The target was ketohydroxyglutarate aldolase from Actinomycetes, possibly a single domain of it: MTSPGERPVGWIVTVDEERTARLDEVVAELQAAGLRVNRVLTSLGMVHGRATEEQLEALRSVDGVVSVDREQEHRISPPDAEVQ

The starting binder was an antibody Fv: VH: QVQLPESGPRLVKPSETLSLTCSVSGESIISSRYIFTWIRQHPGKGLEWIGNIFYNGRTSYSPSLKTRLTISIDTSKNQFYLRLNSATAADTAVYYCARIQFDFGPGGPPRLYDDVWGQGTTVTVSS VL: DIVMTQSPLSLPVTPGEPASISCRSSQSLLNIIEEEEGDWYLQKPGQSPQLLIYLESNRASGVPDRFSGSGSGTYFTLKISRVEAEDVGVYYCMQSIYDRLTFGQGTKVEIK

Predicted starting complex, target first:
């Protein structure tokens, strides 16, 4: 889904410590908000997934979410090829 | 070039707290691309994972050490710490800090691997 | 929980000959939303461990192409096509499912 034009990027979602015992519920809500979940870091209470920038506020609004951090690409030092 | 020197007392008395510092240099510890970890190696033995910390302070601990273990981080000093309470001779080991890289390849889940290791510090628990 | 079992635990080698180390996970790598693959580390005598192979088959920076990794699921192999004297040390496999790291027992490679 990148049209009209926005491509998914990676996010690390930090979940409230009080919700980590029921992390599966928060994950389901993140998925409903548009996050394609890639990895759940269960003990850290963090969820990695992909979503568009337009979905960021929906992800932040999920009950139990403390923060949503954008992943930083490591493979290509500058992502210049992707801006074309 | 990122370096992760370990520091702290090399001799710890039984029942006291083993405390170590990992000082990260060459890069900010505040990063969504890295998790930081403590790993130890008993004399003549293999590697044993102790626990992880993310820059927001979240931790995961080895179940065998969890009741005695605290890992913490001070992002303003670019350091993270290991505290292991109630030390015994069984805690004698070389202690390493290391950096875990998130590999965010296109389309796939992130993978975790230790791409940078400290030089290690030997801690002896003895009277 | 996950146990990583390496074989052999001791591997005497002749320089110029191939060598192979295997690692088996007690739990299959999950393919739900994660693709976990084994990693390999080398600890040379007197040194800290260093990354050799990540994501099952990718060589870390500066690792010679005589090292290769393969496998999937619960079984992983590290191969050295032609062992050199500087390849001695202890090789560890590692798997990270969730945020827990589990190392194999180590395989000591030494020149016979």
């Amino acid at each position: 889904m990148t049209s009209p034009g926005e491509r998914p990027v990676g996010w690390i979602v930090t979940v409230d410590e009080e919700r980590t015992a029921r992390l599966d519920e928060v994950v389901a809500e993140l998925q409903a908000a548009g996050l394609r979940v890639n990895r759940v870091l269960t003990s850290l209470g963090m969820v990695h997934g992909r979503a568009t920038e337009e979905q960021l506020e929906a992800l932040r609004s999920v009950d139990g979410v403390v923060s949503v951090d954008r992943e930083q690409e490591h493979r290509i030092s500058p992502p210049d090829a992707e801006v074309q | 070039q990122v370096q992760l020197p370990e520091s702290g007392p090399r001799l710890v008395k039984p029942s006291e707290t083993l405390s170590l510092t990992c000082s990260v240099s060459g890069e900010s510890i505040i990063s969504s691309r890295y998790i930081f970890t403590w790993i130890r190696q008993h004399p003549g033995k293999g590697l044993e994972w102790i626990g992880n910390i993310f820059y927001n302070g979240r931790t995961s601990y080895s179940p065998s050490l969890k009741t005695r273990l605290t890992i913490s981080i001070d992002t303003s000093k670019n350091q993270f710490y290991l505290r292991l309470n109630s030390a015994t001779a069984a805690d004698t080991a070389v202690y390493y800090c290391a950096r875990i890289q998130f590999d965010f390849g296109p389309g796939g889940p992130p993978r975790l691997y230790d791409d940078v290791w400290g030089q290690g510090t030997t801690v002896t628990v003895s009277s | 929980d996950i146990v990583m079992t390496q074989s052999p635990l001791s591997l005497p080698v002749t320089p110029g000959e191939p060598a192979s180390i295997s690692c088996r996970s007690s739990q299959s790598l999950l393919n739900i939303i994660e693709e976990e693959e084994g990693d390999w580390y080398l600890q040379k005598p007197g040194q800290s461990p260093q990354l050799l192979i990540y994501l099952e088959s990718n060589r870390a920076s500066g690792v010679p192409d005589r090292f290769s990794g393969s496998g999937s699921g619960t079984y992983f192999t590290l191969k050295i096509s032609r062992v050199e004297a500087e390849d001695v040390g202890v090789y560890y496999c590692m798997q990270s499912i969730y945020d827990r790291l589990t190392f194999g027992q180590g395989t000591k490679v030494e020149i016979k």

The site combined hydrophobic side chains (Ile12, Leu41, Leu44, Met46) with polar ones, including Glu17, Arg39 and the stretch from Arg70 to His74. Binder residues are marked HC (heavy chain) or LC (light chain), and unmarked residues belong to the target. Numbering is sequential along each chain and follows no antibody scheme.

All structures and outcomes were computed by comparing predicted interfaces; none was measured.

## Variant 1: HC p.Ser60Glu/p.Pro106Asp

HC Ser60 rested against Ser43 and Leu44, while HC Pro106 grazed Arg50. Predicted affinity decreased, so the start remained the running best. The variant could not be placed reliably, leaving no contacts to explain the loss.

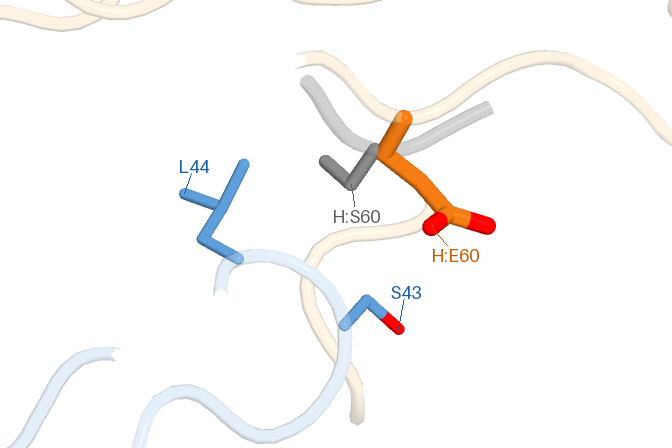
HC p.Ser60Glu beside Ser43 and Leu44, with the old side chain gray, the new one orange and target residues blue. Only one of the repeated predictions is pictured each time, with dashes for its possible hydrogen bonds; the text follows the consensus of the predictions, so the two can differ.

## Variant 2: HC p.Ser31Ala/LC p.Tyr98Leu

HC Ser31 brushed Gln72, and the backbone of LC Tyr98 hydrogen-bonded to Arg39. The variant scored level with the running best and was dropped. In a shifted pose, HC Ala31 had no stable partner and the LC Leu98 backbone bonded to Ser43. Gains and losses elsewhere may have cancelled.

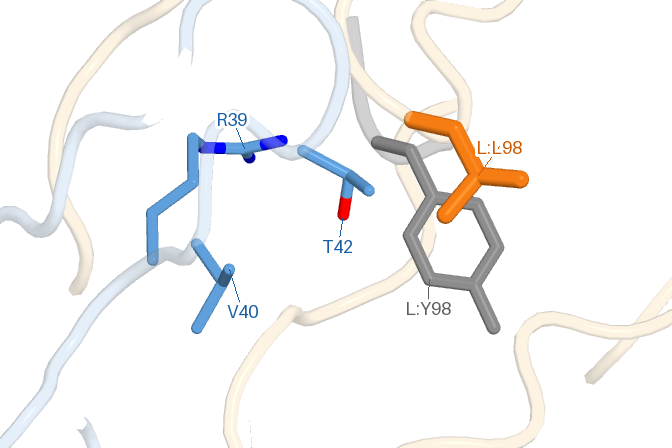
LC p.Tyr98Leu with Arg39, Val40 and Thr42.

## Variant 3: HC p.Ser31Arg/LC p.Glu34Pro

HC Ser31 lay just within reach of Gln72, as LC Glu34 did of Asn38 and Arg39. Predicted affinity hardly changed, and neither mutation was kept. The pose moved and LC Pro34 made no lasting contact. HC Arg31 bonded to Gln72 through its backbone, suggesting that its new charge went unused.

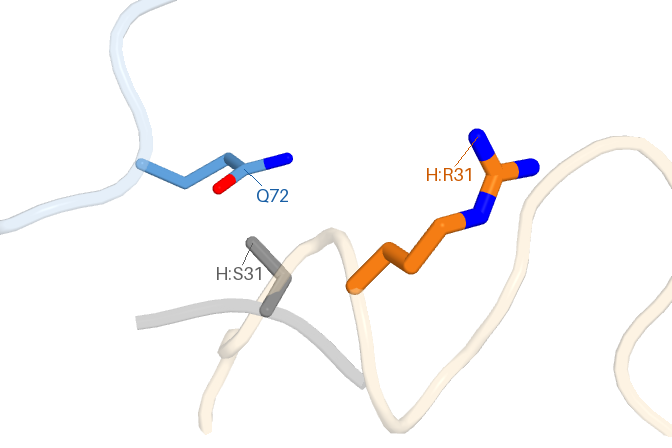
HC p.Ser31Arg near Gln72, with the old binder superimposed on the new pose.

## Variant 4: HC p.Gly108Asp/p.Pro110Tyr

HC Gly108 skimmed Asn38. HC Pro110 lay against Asn38, Arg39 and His48, its backbone bonding to Arg39. The pair was predicted to improve binding and became the running best. Neither new residue held a steady contact, so the benefit was probably indirect: the binder resettled, bringing HC Phe102 onto His48 and LC Ile32 onto Val40.

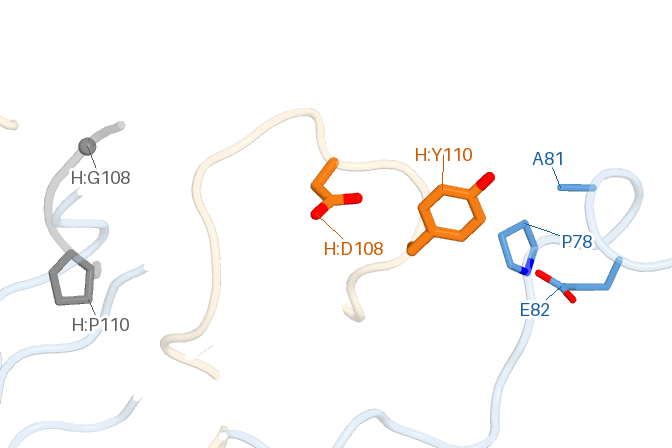
HC p.Gly108Asp/p.Pro110Tyr with Pro78, Ala81 and Glu82, the old binder superimposed on the new pose.

## Variant 5: HC p.Phe54Asp/LC p.Ile33Thr

HC Phe54 covered Ile12 and Met46, and LC Ile33 leaned on Val37 and Asn38. The variant scored far below the running best and was discarded. No trustworthy pose emerged. Burying a carboxylate against hydrophobic groups strips away its water without compensation, a plausible cause, though the LC mutation may have contributed.

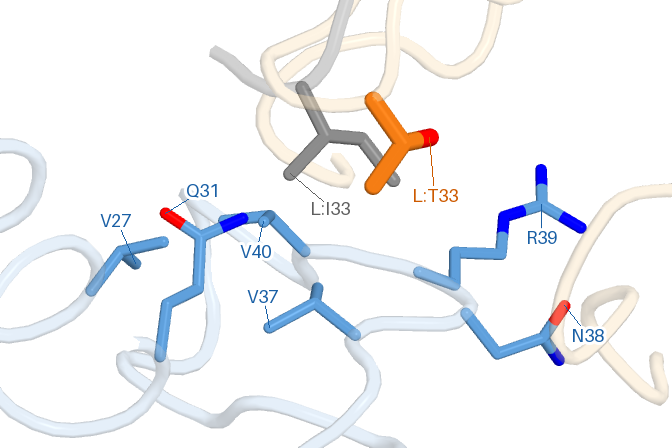
LC p.Ile33Thr near Val37, Asn38 and Val40, superimposed on the earlier pose.

## Variant 6: HC p.Ser32Asn/p.Arg33Asn

HC Ser32 touched Glu71 and bonded to the Gln72 backbone. HC Arg33 formed a salt bridge with Glu71 and a hydrogen bond with His74. Predicted affinity increased, and both mutations were carried forward.

HC Asn32 nestled against Ile12 and Gln72 and bonded to the backbones of Arg70 and Gln72. HC Asn33 bonded to His74 and the Gln72 backbone. Amides both donate and accept hydrogen bonds, which suits exposed backbone and may have outweighed the lost salt bridge.

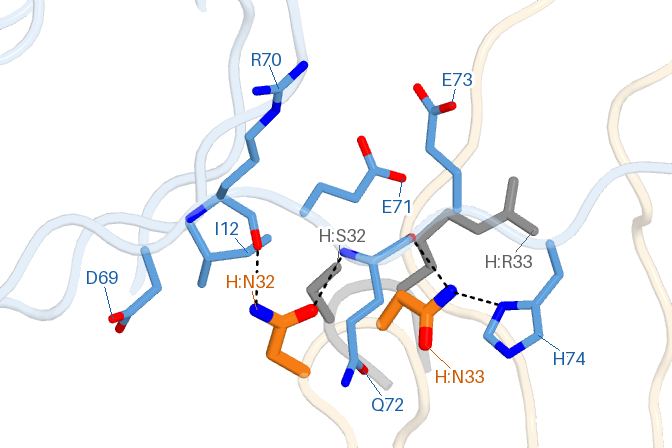
HC p.Ser32Asn/p.Arg33Asn with Ile12 and the Asp69 to His74 stretch.

## Variant 7: HC p.Tyr110Thr/LC p.Ile33Leu

HC Tyr110 by now lay along Ile76 to Pro79, with a backbone bond to Ile76, while LC Ile33 met Val37 and Asn38. Predicted binding was essentially unchanged, and the running best stood. As the pose shifted, HC Thr110 lost those contacts and LC Leu33 retained only Asn38, implying that the tyrosine's packing was dispensable.

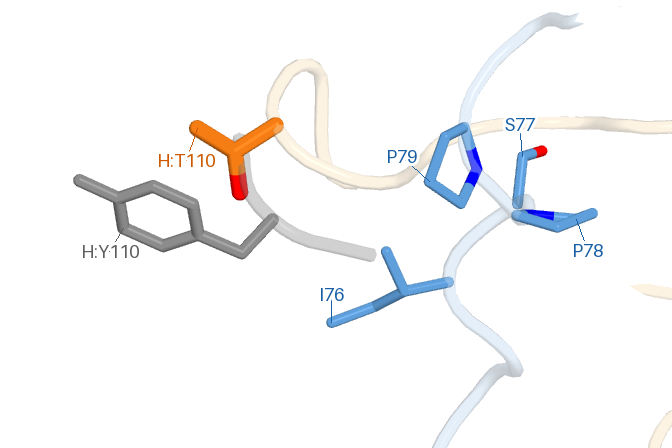
HC p.Tyr110Thr beside Ile76, Ser77, Pro78 and Pro79.

## Variant 8: HC p.Arg111Ser/LC p.Asp99Trp

HC Arg111 paired with Glu71 but sat near the like charge of Arg50. LC Asp99 contacted Leu41 and bonded to the backbone from Thr42 to Leu44. The variant scored about the same and was set aside. HC Ser111 only grazed His74, while LC Trp99 kept Leu41 and bonded through its backbone to Ser43. New bonds to Ser43 from HC Ser60 and LC Tyr98 may have offset the losses.

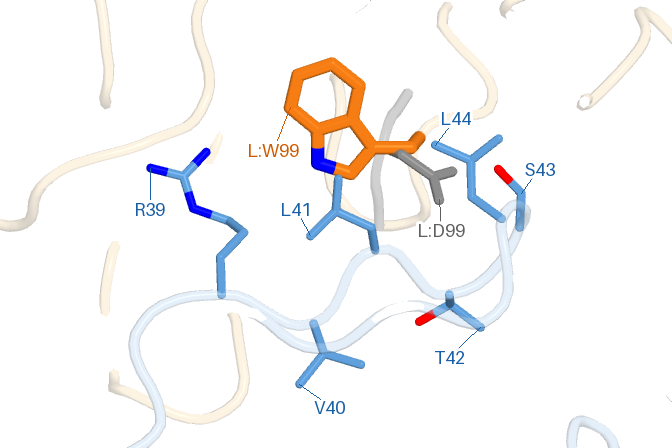
LC p.Asp99Trp along the Arg39 to Leu44 segment.

## Variant 9: HC p.Asn32Asp/p.Phe104Tyr

HC Asn32 bonded to the Arg70 and Gln72 backbones, and HC Phe104 rested on Arg39. The mutations were predicted to impair binding and were rejected. HC Tyr104 still met Arg39, but HC Asp32 lost the Arg70 bond and sat close to Glu71. Trading a hydrogen-bond donor for a repelling charge was the likelier problem.

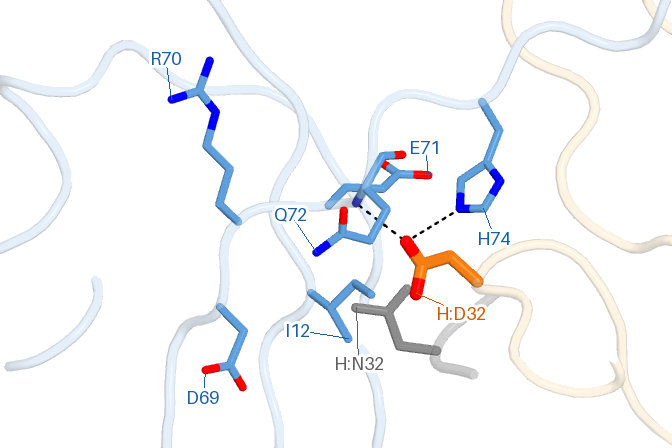
HC p.Asn32Asp with Ile12, Arg70, Glu71 and Gln72.

## Variant 10: HC p.Ser31Gln/p.Asp103Gly

HC Ser31 hydrogen-bonded to Gln72, while HC Asp103 bonded to His48 and lay near Glu71. This variant scored above the running best and replaced it. The longer HC Gln31 bonded to His74, and HC Gly103 scarcely met His48 or Glu71. Relieving repulsion between two acids may have helped, although the mutations were not tested separately.

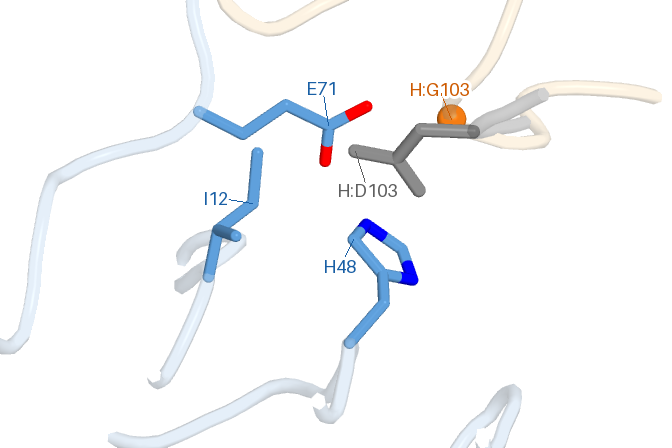
HC p.Asp103Gly with Ile12, His48 and Glu71.

## Variant 11: HC p.Phe54Tyr/p.Asp114Ile

HC Phe54 sat on Ile12 and Met46, whereas HC Asp114 had no regular target partner. Predicted affinity increased, giving a new running best. HC Tyr54 kept Met46, and HC Ile114 stayed off the target. An adjusted pose brought HC Ile35 to Leu44 and HC Leu112 to Arg39, so the gain possibly came from better seating overall.

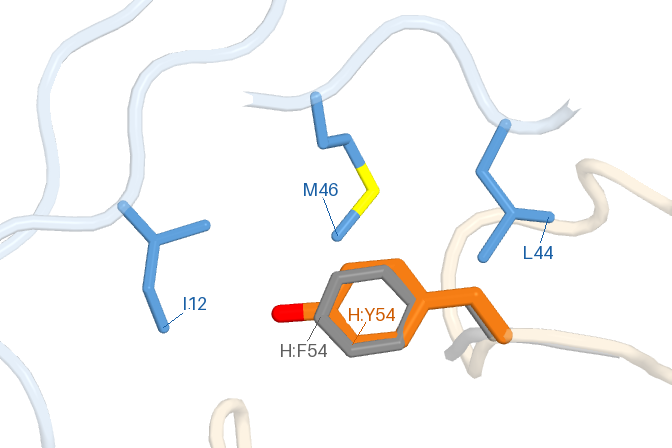
HC p.Phe54Tyr beside Ile12, Leu44 and Met46.

## Variant 12: HC p.Ile30Val/p.Tyr54Arg

HC Ile30 brushed Gln72, and HC Tyr54 pressed on Met46. Predicted affinity decreased sharply, and the pair was abandoned. HC Val30 made no stable contact. HC Arg54 bonded to Thr14 and lay over Leu44 and Met46, but the binder moved and HC Asn32 lost its hold on Gln72. As with aspartate earlier, a charge seemed ill suited to this hydrophobic patch.

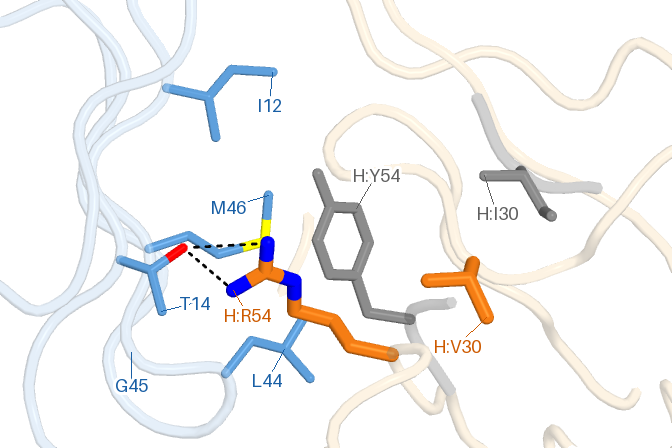
HC p.Ile30Val/p.Tyr54Arg with Ile12, Thr14, Leu44 and Met46.

## Variant 13: HC p.Glu27Asp/p.Phe102Tyr

HC Glu27 just reached Arg75, while HC Phe102 fitted among Ile12, Leu41 and His48. Scoring below the running best, the variant was not kept. HC Asp27 had no steady partner, and HC Tyr102 exchanged Ile12 and His48 for Met46. LC Glu37 and LC Ser96 lost their links to Arg39. The added hydroxyl may have displaced a well-seated ring.

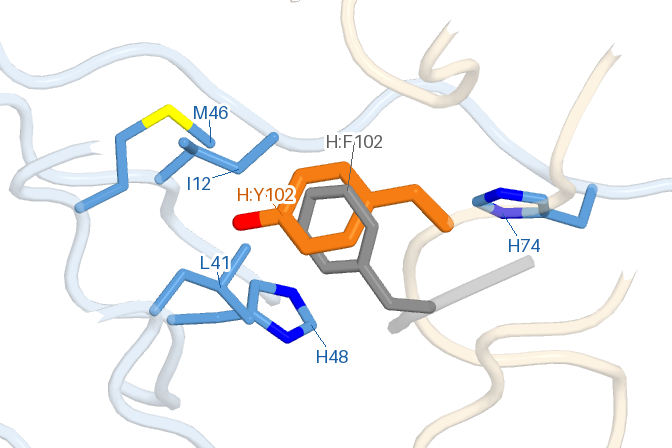
HC p.Phe102Tyr among Ile12, Leu41, Met46 and His48.

## Variant 14: HC p.Tyr110Ala/p.Leu112Tyr

At this stage HC Tyr110 only skimmed Asn38, and HC Leu112 lay against Arg39. The mutations were predicted to improve binding and joined the running best. HC Ala110 remained peripheral, while HC Tyr112 spanned Arg39 and Leu41, and the LC Tyr98 backbone gained a bond to Arg39. The ring's broader packing offered the likeliest explanation.

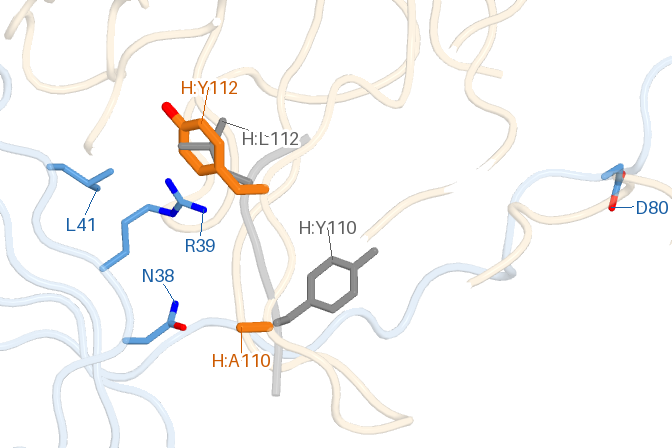
HC p.Tyr110Ala/p.Leu112Tyr with Asn38, Arg39 and Leu41.

## Variant 15: HC p.Ala110Ser/LC p.Ile32Leu

HC Ala110 grazed Asn38, and LC Ile32 contacted Val37 and Val40. Predicted affinity held steady, so neither mutation was adopted. HC Ser110 gained a hydrogen bond to Asn38, perhaps balanced by LC Leu32 losing Val40 and LC Tyr98 losing its Arg39 bond.

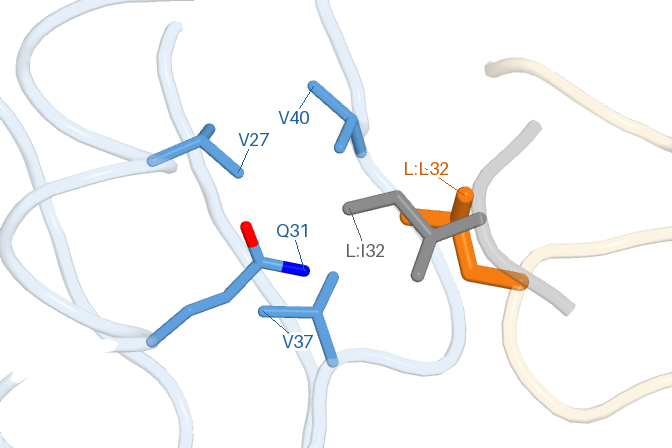
LC p.Ile32Leu with Val27, Gln31, Val37 and Val40.

## Variant 16: HC p.Phe104Asn/LC p.Asp99Tyr

HC Phe104 had settled among Gly10, Asn38, His48, Gly49, Arg50 and Glu71. LC Asp99 bonded to the Ser43 and Leu44 backbones. The pair was predicted to impair binding and was dropped.

In the altered pose, HC Asn104 made only glancing contacts, LC Tyr99 lay along Arg39 to Leu41, and HC Tyr112 lost its packing there. Because tryptophan had been tolerated at LC 99, loss of the phenylalanine ring was the stronger suspect, though not a proven one.

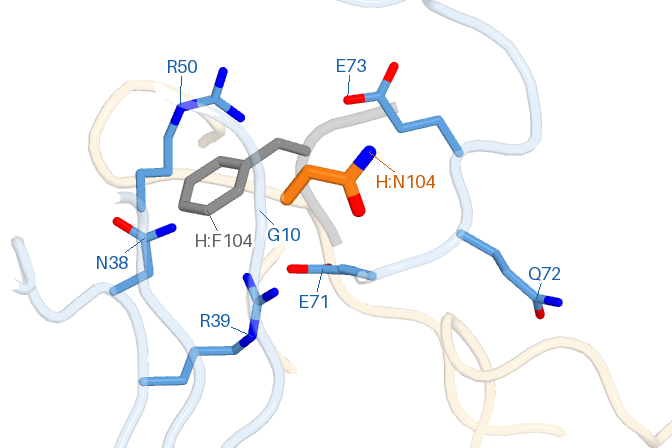
HC p.Phe104Asn with Gly10, Asn38, Arg50 and Glu71.

## Variant 17: LC p.Glu36Pro/p.Tyr98Pro

LC Glu36 formed a salt bridge with Arg39, while LC Tyr98 bonded to Arg39 through its backbone and covered Val40 and Thr42. The variant scored on a par with the running best, which was retained. LC Pro36 lost contact and LC Pro98 kept only faint ones. New contacts, HC Asp115 with Pro79 and LC Asp99 with Ser43, may have compensated.

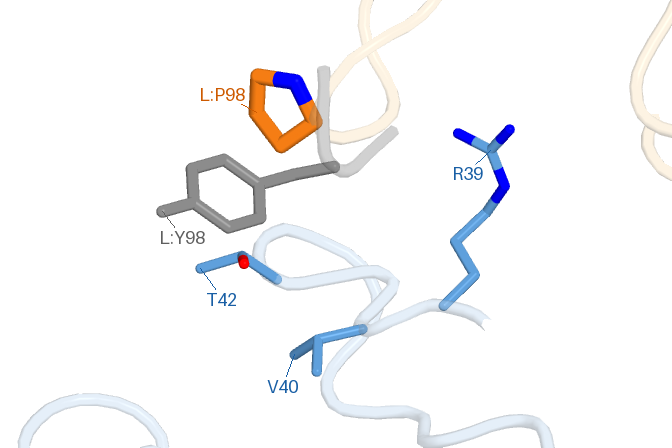
LC p.Tyr98Pro beside Arg39, Val40 and Thr42.

## The overall best and what the target wanted

Variant 14 was the overall best, with a confidently modelled interface and predicted binding far above the start. It carried HC p.Ser31Gln/p.Ser32Asn/p.Arg33Asn/p.Phe54Tyr/p.Asp103Gly/p.Gly108Asp/p.Pro110Ala/p.Leu112Tyr/p.Asp114Ile and an unchanged LC.

Its sequence was: VH: QVQLPESGPRLVKPSETLSLTCSVSGESIIQNNYIFTWIRQHPGKGLEWIGNIYYNGRTSYSPSLKTRLTISIDTSKNQFYLRLNSATAADTAVYYCARIQFGFGPGDPARYYIDVWGQGTTVTVSS VL: DIVMTQSPLSLPVTPGEPASISCRSSQSLLNIIEEEEGDWYLQKPGQSPQLLIYLESNRASGVPDRFSGSGSGTYFTLKISRVEAEDVGVYYCMQSIYDRLTFGQGTKVEIK

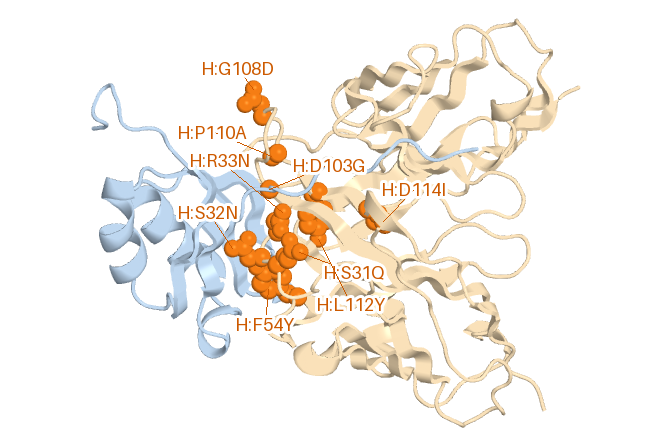
The final complex, with the target pale blue, the binder pale orange and side chains that differ from the start as orange spheres.

Because mutations came in pairs, single-position preferences remained inferences. The predictions favored an aromatic core: tyrosine at HC 54 on Met46, phenylalanine at HC 102 and HC 104 around His48, and tyrosine at HC 112 across Arg39 and Leu41. Beside it, they favored neutral amides at HC 32 and HC 33 for hydrogen bonding along Arg70 to His74. HC Arg58 paired with Glu17, and the LC covered Val37 to Leu44, although several LC positions, like HC 110, tolerated substitution.

The predictions argued against either charge at HC 54, acids near Glu71, a hydroxyl on the HC 102 ring and a small polar side chain at HC 104.